# An antibody Fv against a DUF2007 protein

The starting design is an antibody Fv that sits on an acidic surface of a DUF2007 domain-containing protein from Alphaproteobacteria, mainly through its heavy-chain loops. Every structure and outcome here comes from computation, not from an assay.

Target: MIAIIKTNNPVTMSFARSVLQDSDIGFFMADVNASILEGSVGAILIRLMIIDEDEADARKALIAAGLEKELEPPSK

Starting design: VH: EVQLVESGGGLVKPGGSLKLSCAASGFAFQFRSMSWVRQTPEKRLEWVAMIKWNNNPQYYPDSVKGRFTISRDNAKNTLYLQMSSLRSEDTAMYYCARGAFLFKFDYWGQGTLVTVSA VL: DIQMTQSPASQSASLGESVTITCLASQTIGTRLAWYQQKPGKSPQLLIYAASTLEDGVPSRFSGSGSGTKFSFKISSLQAEDFVSYYCQQLYSLPWTFGGGTKLEIK

Numbering is sequential along each chain. Heavy-chain Phe31 and Trp53 cover the target's stretch from Ile25 to Phe28, while CDR-H3 lies along target Asp22 to Ile25. Heavy-chain Arg32 forms salt bridges with target Glu53 and Asp54. Each candidate is compared with the baseline, the best design so far.

## Contacts across the CDR loops

Would heavy-chain A28P/N54Y with light-chain L91D disrupt binding? No, predicted binding improves, and this candidate becomes the baseline. Heavy-chain Asn54 only grazes target Gln21, whereas the longer Tyr54 rests against it and hydrogen-bonds to target Arg17. Heavy-chain Pro28 keeps alanine's contact with target Ile51, and light-chain position 91 has no lasting contact either way. Heavy-chain Arg98 gains a salt bridge to target Glu53, while heavy-chain Lys52 loses one to target Asp24. No substitution can take the credit alone.

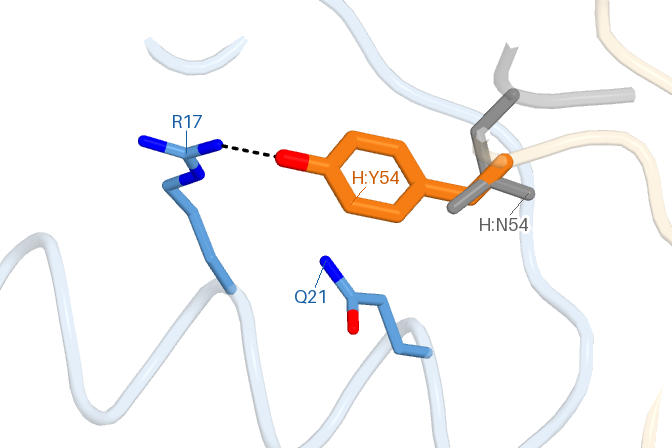
Heavy-chain N54Y beside target Arg17 and Gln21, with the old side chain gray, the new one orange and target residues blue. Dashes in these pictures mark polar contacts in a single prediction; a bond that most other predictions lack is treated as absent in the text.

Does heavy-chain F101P disrupt association with the target? No, modelled association is about the same, and the baseline stays. Phenylalanine lies against target Ser23, Ile25 and Asp57. Proline keeps Ile25 and Asp57 and adds Asp54, while heavy-chain Leu102 settles against Ser23, possibly evening out the exchange.

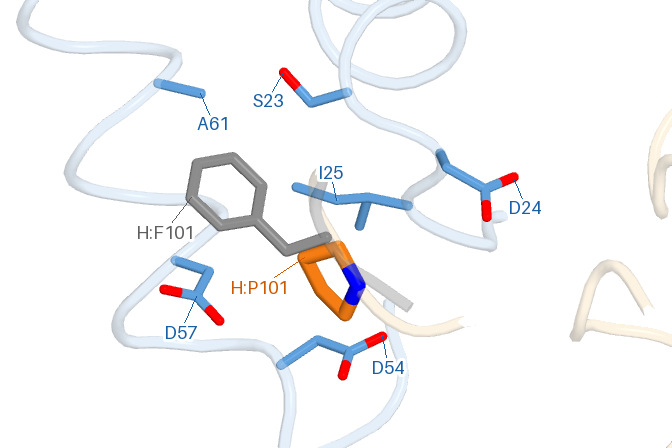
Heavy-chain F101P among target Ser23, Ile25, Asp54 and Asp57.

With heavy-chain G99W, would the binder hold on more firmly? No, it is predicted to hold far less firmly. Both residues merely brush target Asp24, but the backbone hydrogen bond from heavy-chain Leu102 to target Ser23 disappears, as does the bond from light-chain Tyr49 to target Asp57. The bulky indole may push CDR-H3 out of place.

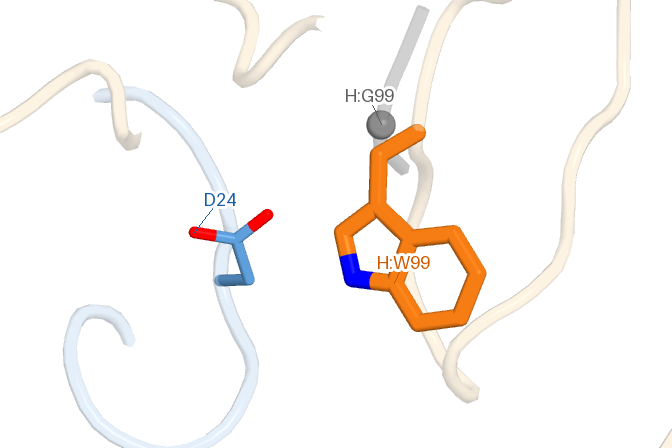
Heavy-chain G99W near target Asp24.

Is binding lower or higher after heavy-chain W53Y/D106R with light-chain Y49F? Far lower, the model predicts. In the baseline, heavy-chain Trp53 covers target Ile25, Gly26 and Phe27, and heavy-chain Asp106 sits near target Glu53. Tyrosine offers a smaller ring than tryptophan, and phenylalanine lacks the hydroxyl that light-chain Tyr49 offers target Asp57. The candidate has no reliable pose, however, so the cause stays open.

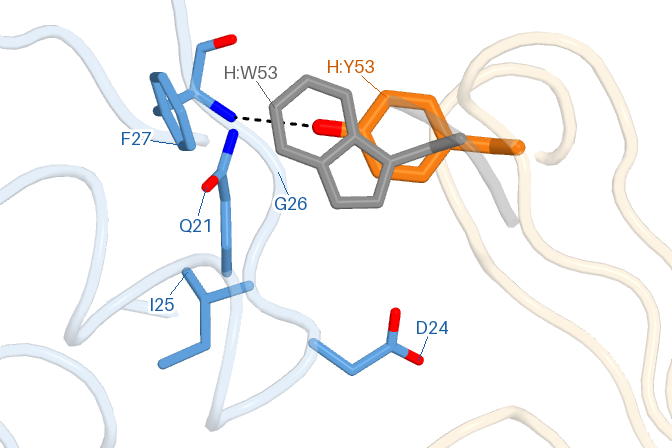
Heavy-chain W53Y with target Ile25, Gly26 and Phe27.

## The target's acidic patch

Would heavy-chain D106E disrupt binding? Yes, computed binding weakens. Both side chains put a negative charge near target Glu53, and the longer glutamate may worsen the repulsion. A new contact between heavy-chain Arg32 and target Ile51 does not make up the loss.

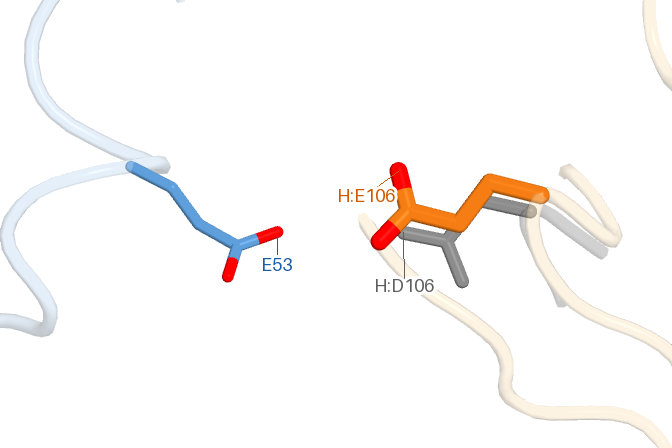
Heavy-chain D106E near target Glu53.

Does heavy-chain K104N disrupt association? Yes, predicted association falls sharply. Lysine forms a salt bridge with target Asp57, while the shorter, neutral asparagine finds no stable partner. Losing that bridge with nothing in its place probably explains the drop.

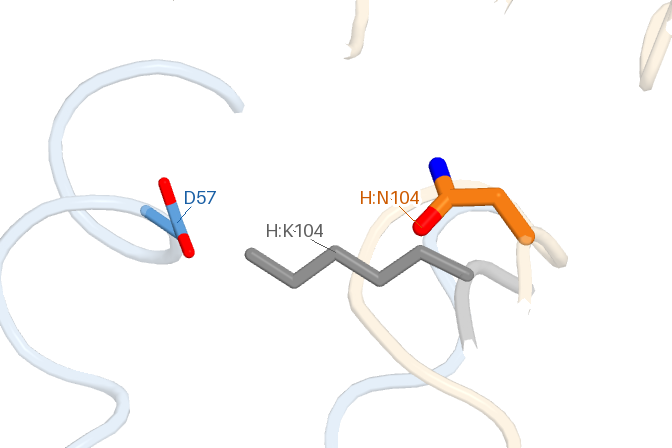
Heavy-chain K104N near target Asp57.

Would heavy-chain F101N give a firmer hold? No, the modelled hold is looser. Asparagine hydrogen-bonds to target Asp57 but gives up phenylalanine's contacts with target Ser23 and Ile25. The polar bond seems a poor trade for that packing.

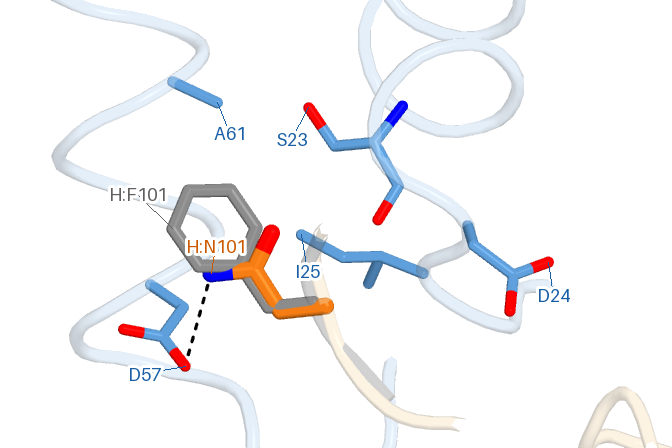
Heavy-chain F101N among target Ser23, Ile25 and Asp57.

## Around target Met1 and Asp24

Is binding lower or higher after heavy-chain F31V/S33M/A100S? It is expected to be far lower. Heavy-chain Phe31 touches target Met1, Phe27 and Phe28, but the short valine reaches only Gly26. Heavy-chain Met33 leans on target Asp24 without serine's hydrogen bond, although heavy-chain Ser100 gains a backbone bond to that aspartate. Heavy-chain Trp53 also loses target Ile25. Any of the substitutions could contribute.

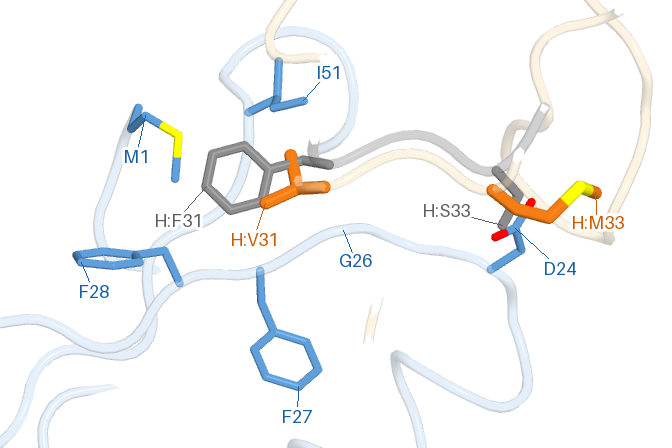
Heavy-chain F31V/S33M with target Met1, Asp24, Gly26, Phe27 and Phe28.

Would heavy-chain F31L disrupt binding? No, it enhances predicted binding and joins the baseline. Leucine keeps target Met1 and exchanges Phe27 and Phe28 for Ile51. A flexible aliphatic side chain, longer than valine, may fit between Met1 and Ile51 better than a flat ring.

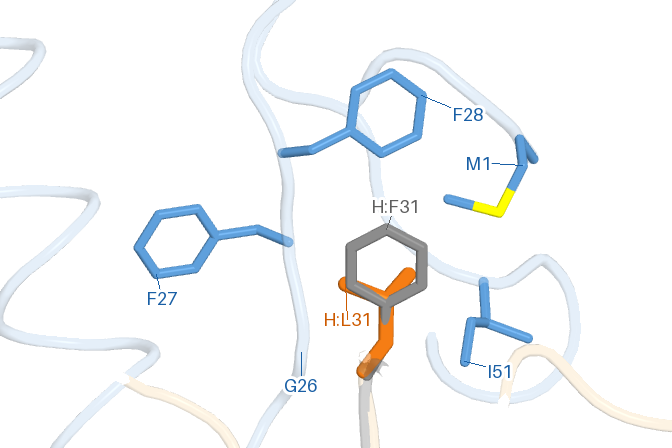
Heavy-chain F31L among target Met1, Phe27, Phe28 and Ile51.

Does heavy-chain A100D disrupt association? Yes, the model predicts a severe loss. Alanine lightly touches target Ser23 and Asp24, so aspartate would bring negative charge to an already acidic surface. Repulsion is plausible, but the candidate's pose is too uncertain to show it.

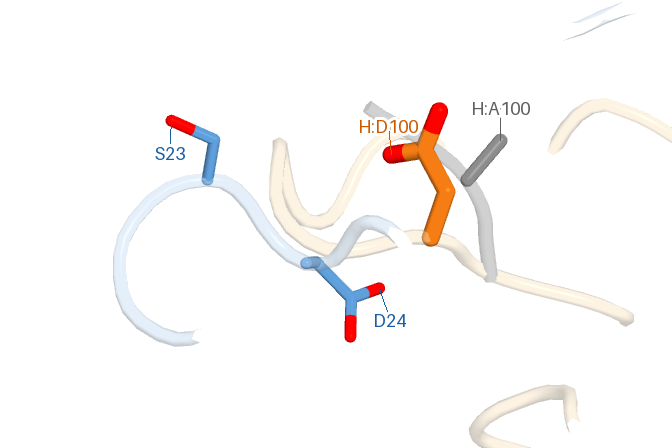
Heavy-chain A100D, laid onto the baseline's pose, near target Ser23 and Asp24.

With heavy-chain G99H, would the binder hold on more firmly? Yes, it is predicted to, and the substitution is carried forward. Like glycine, histidine only skims target Asp24, so the contacts do not explain the gain. Perhaps a ring smaller than tryptophan's supports the loop without displacing it.

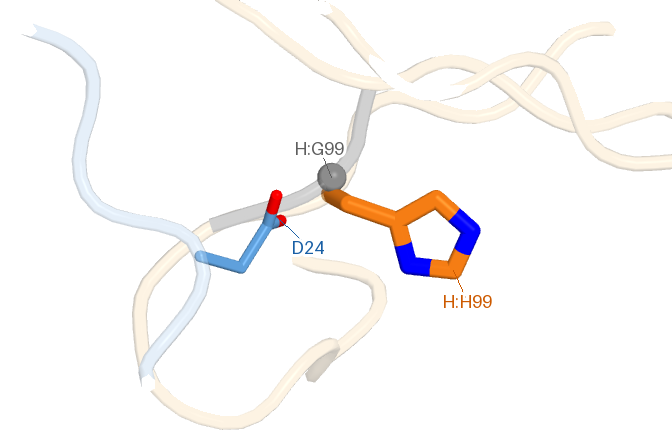
Heavy-chain G99H near target Asp24.

## CDR-H3 and CDR-H2

Is binding lower or higher after heavy-chain F101P on this baseline? Neither: computed binding is essentially unchanged, and phenylalanine stays. Proline again trades target Ser23 for Asp54 while keeping Ile25 and Asp57. Heavy-chain Leu31 picks up target Phe27, and light-chain Tyr49 loses its bond to target Asp57.

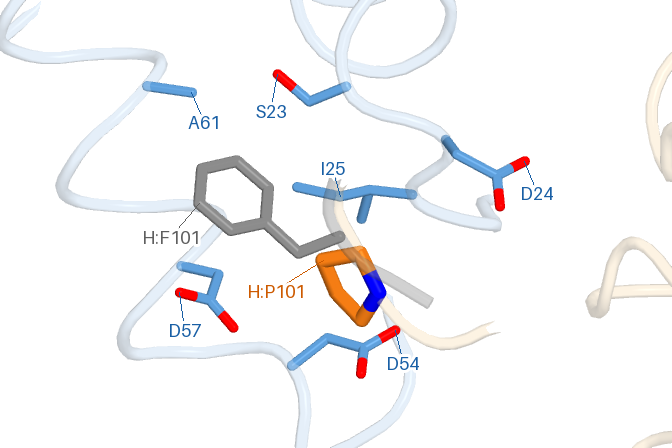
Heavy-chain F101P with target Ser23, Ile25, Asp54 and Asp57.

Would heavy-chain A100H/F101H/K104N disrupt binding? No, predicted binding looks undisturbed, and the baseline stands. The salt bridge from heavy-chain Lys104 to target Asp57 goes, along with the hydrogen bonds from heavy-chain Leu102 and light-chain Tyr49. But heavy-chain His100 now hydrogen-bonds to target Asp54, and heavy-chain His101 to Asp57. Since K104N alone was so costly, the histidines may compensate by giving these carboxylates new partners.

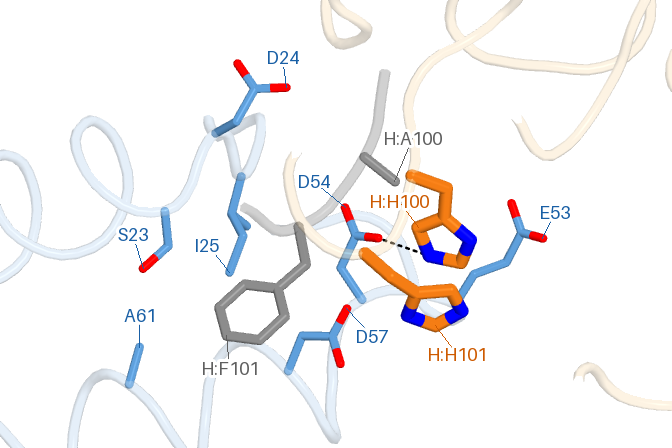
Heavy-chain A100H/F101H among target Ser23, Asp24, Ile25, Asp54 and Asp57.

Does heavy-chain Y54I/A100S/L102I disrupt association? Yes, modelled association declines. Heavy-chain Ile54 still touches target Gln21 but cannot hydrogen-bond to Arg17. Heavy-chain Ser100 remains a glancing contact, and heavy-chain Ile102 keeps the backbone bond to target Ser23. The lost Arg17 bond is a likely contributor, though this candidate cannot isolate it.

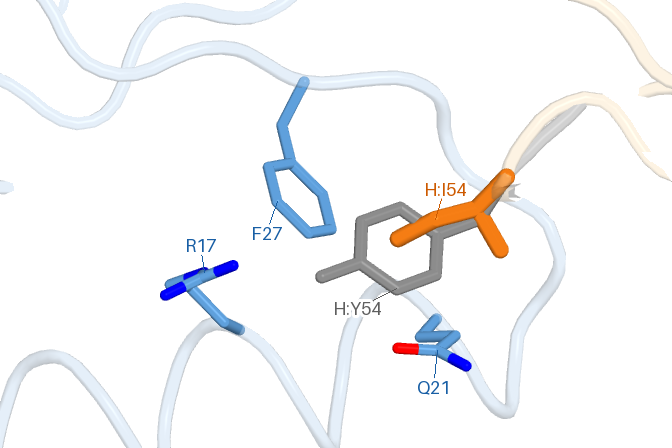
Heavy-chain Y54I beside target Arg17 and Gln21.

Would heavy-chain F101L give a firmer hold? No, the predicted hold is far weaker. Leucine keeps target Ile25 and Asp57 and loses Ser23. Proline also loses Ser23 and is tolerated, perhaps because it adds Asp54 and lets heavy-chain Leu102 cover the serine. Leucine brings neither gain, so hydrophobicity alone seems insufficient here.

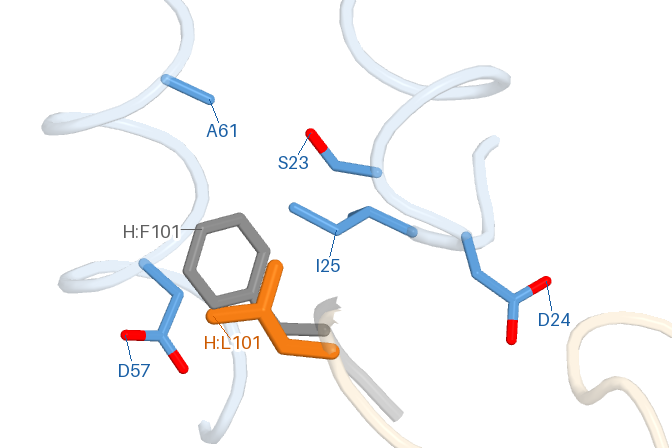
Heavy-chain F101L among target Ser23, Ile25 and Asp57.

Is binding lower or higher after heavy-chain Y54E? Neither, by prediction, so tyrosine stays. Glutamate replaces the hydrogen bond to target Arg17 with a salt bridge, and both touches and hydrogen-bonds to target Gln21. An acid probably works here because it faces a positive charge.

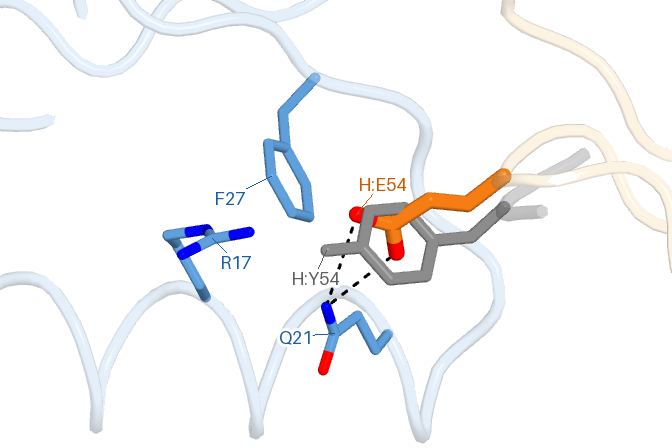
Heavy-chain Y54E beside target Arg17 and Gln21.

## The whole interface

The best design carries heavy-chain A28P/F31L/N54Y/G99H and light-chain L91D. Its predicted binding is far better than the starting design's, and its interface is modelled with confidence.

Final design: VH: EVQLVESGGGLVKPGGSLKLSCAASGFPFQLRSMSWVRQTPEKRLEWVAMIKWYNNPQYYPDSVKGRFTISRDNAKNTLYLQMSSLRSEDTAMYYCARHAFLFKFDYWGQGTLVTVSA VL: DIQMTQSPASQSASLGESVTITCLASQTIGTRLAWYQQKPGKSPQLLIYAASTLEDGVPSRFSGSGSGTKFSFKISSLQAEDFVSYYCQQDYSLPWTFGGGTKLEIK

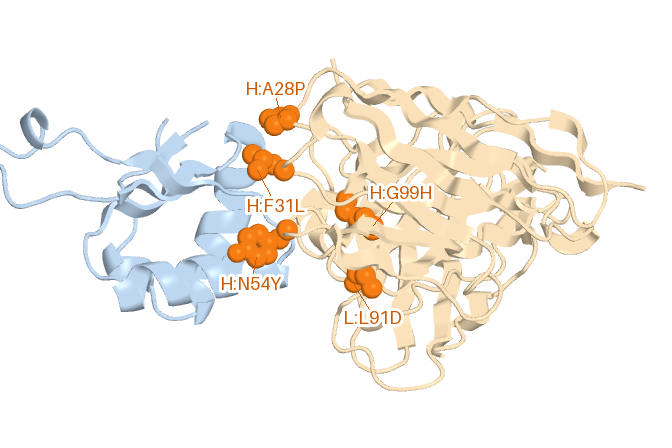
The final complex, with the target pale blue, the binder pale orange and side chains that differ from the start as orange spheres.

The predictions favor positive charges and hydrogen-bond donors facing the target's acidic residues. Heavy-chain Arg32 and Arg98 meet Glu53, with Arg32 also reaching Asp54. Heavy-chain Ser33 meets Asp24, and heavy-chain Lys104 and light-chain Tyr49 meet Asp57.

Nonpolar contacts appear to depend on shape. The favored heavy-chain residues are leucine at 31 against target Met1 and Ile51, tryptophan at 53 over target Ile25 to Phe27, and phenylalanine or proline at 101, beside the backbone bond from Leu102 to target Ser23. Heavy-chain position 54 suits a polar side chain that reaches target Arg17, and position 99 suits histidine.

On the heavy chain, the predictions argue against tryptophan at 99, aspartate at 100, leucine or asparagine at 101, and glutamate at 106. They also disfavor removing Lys104 unless the target's Asp57 gets another partner.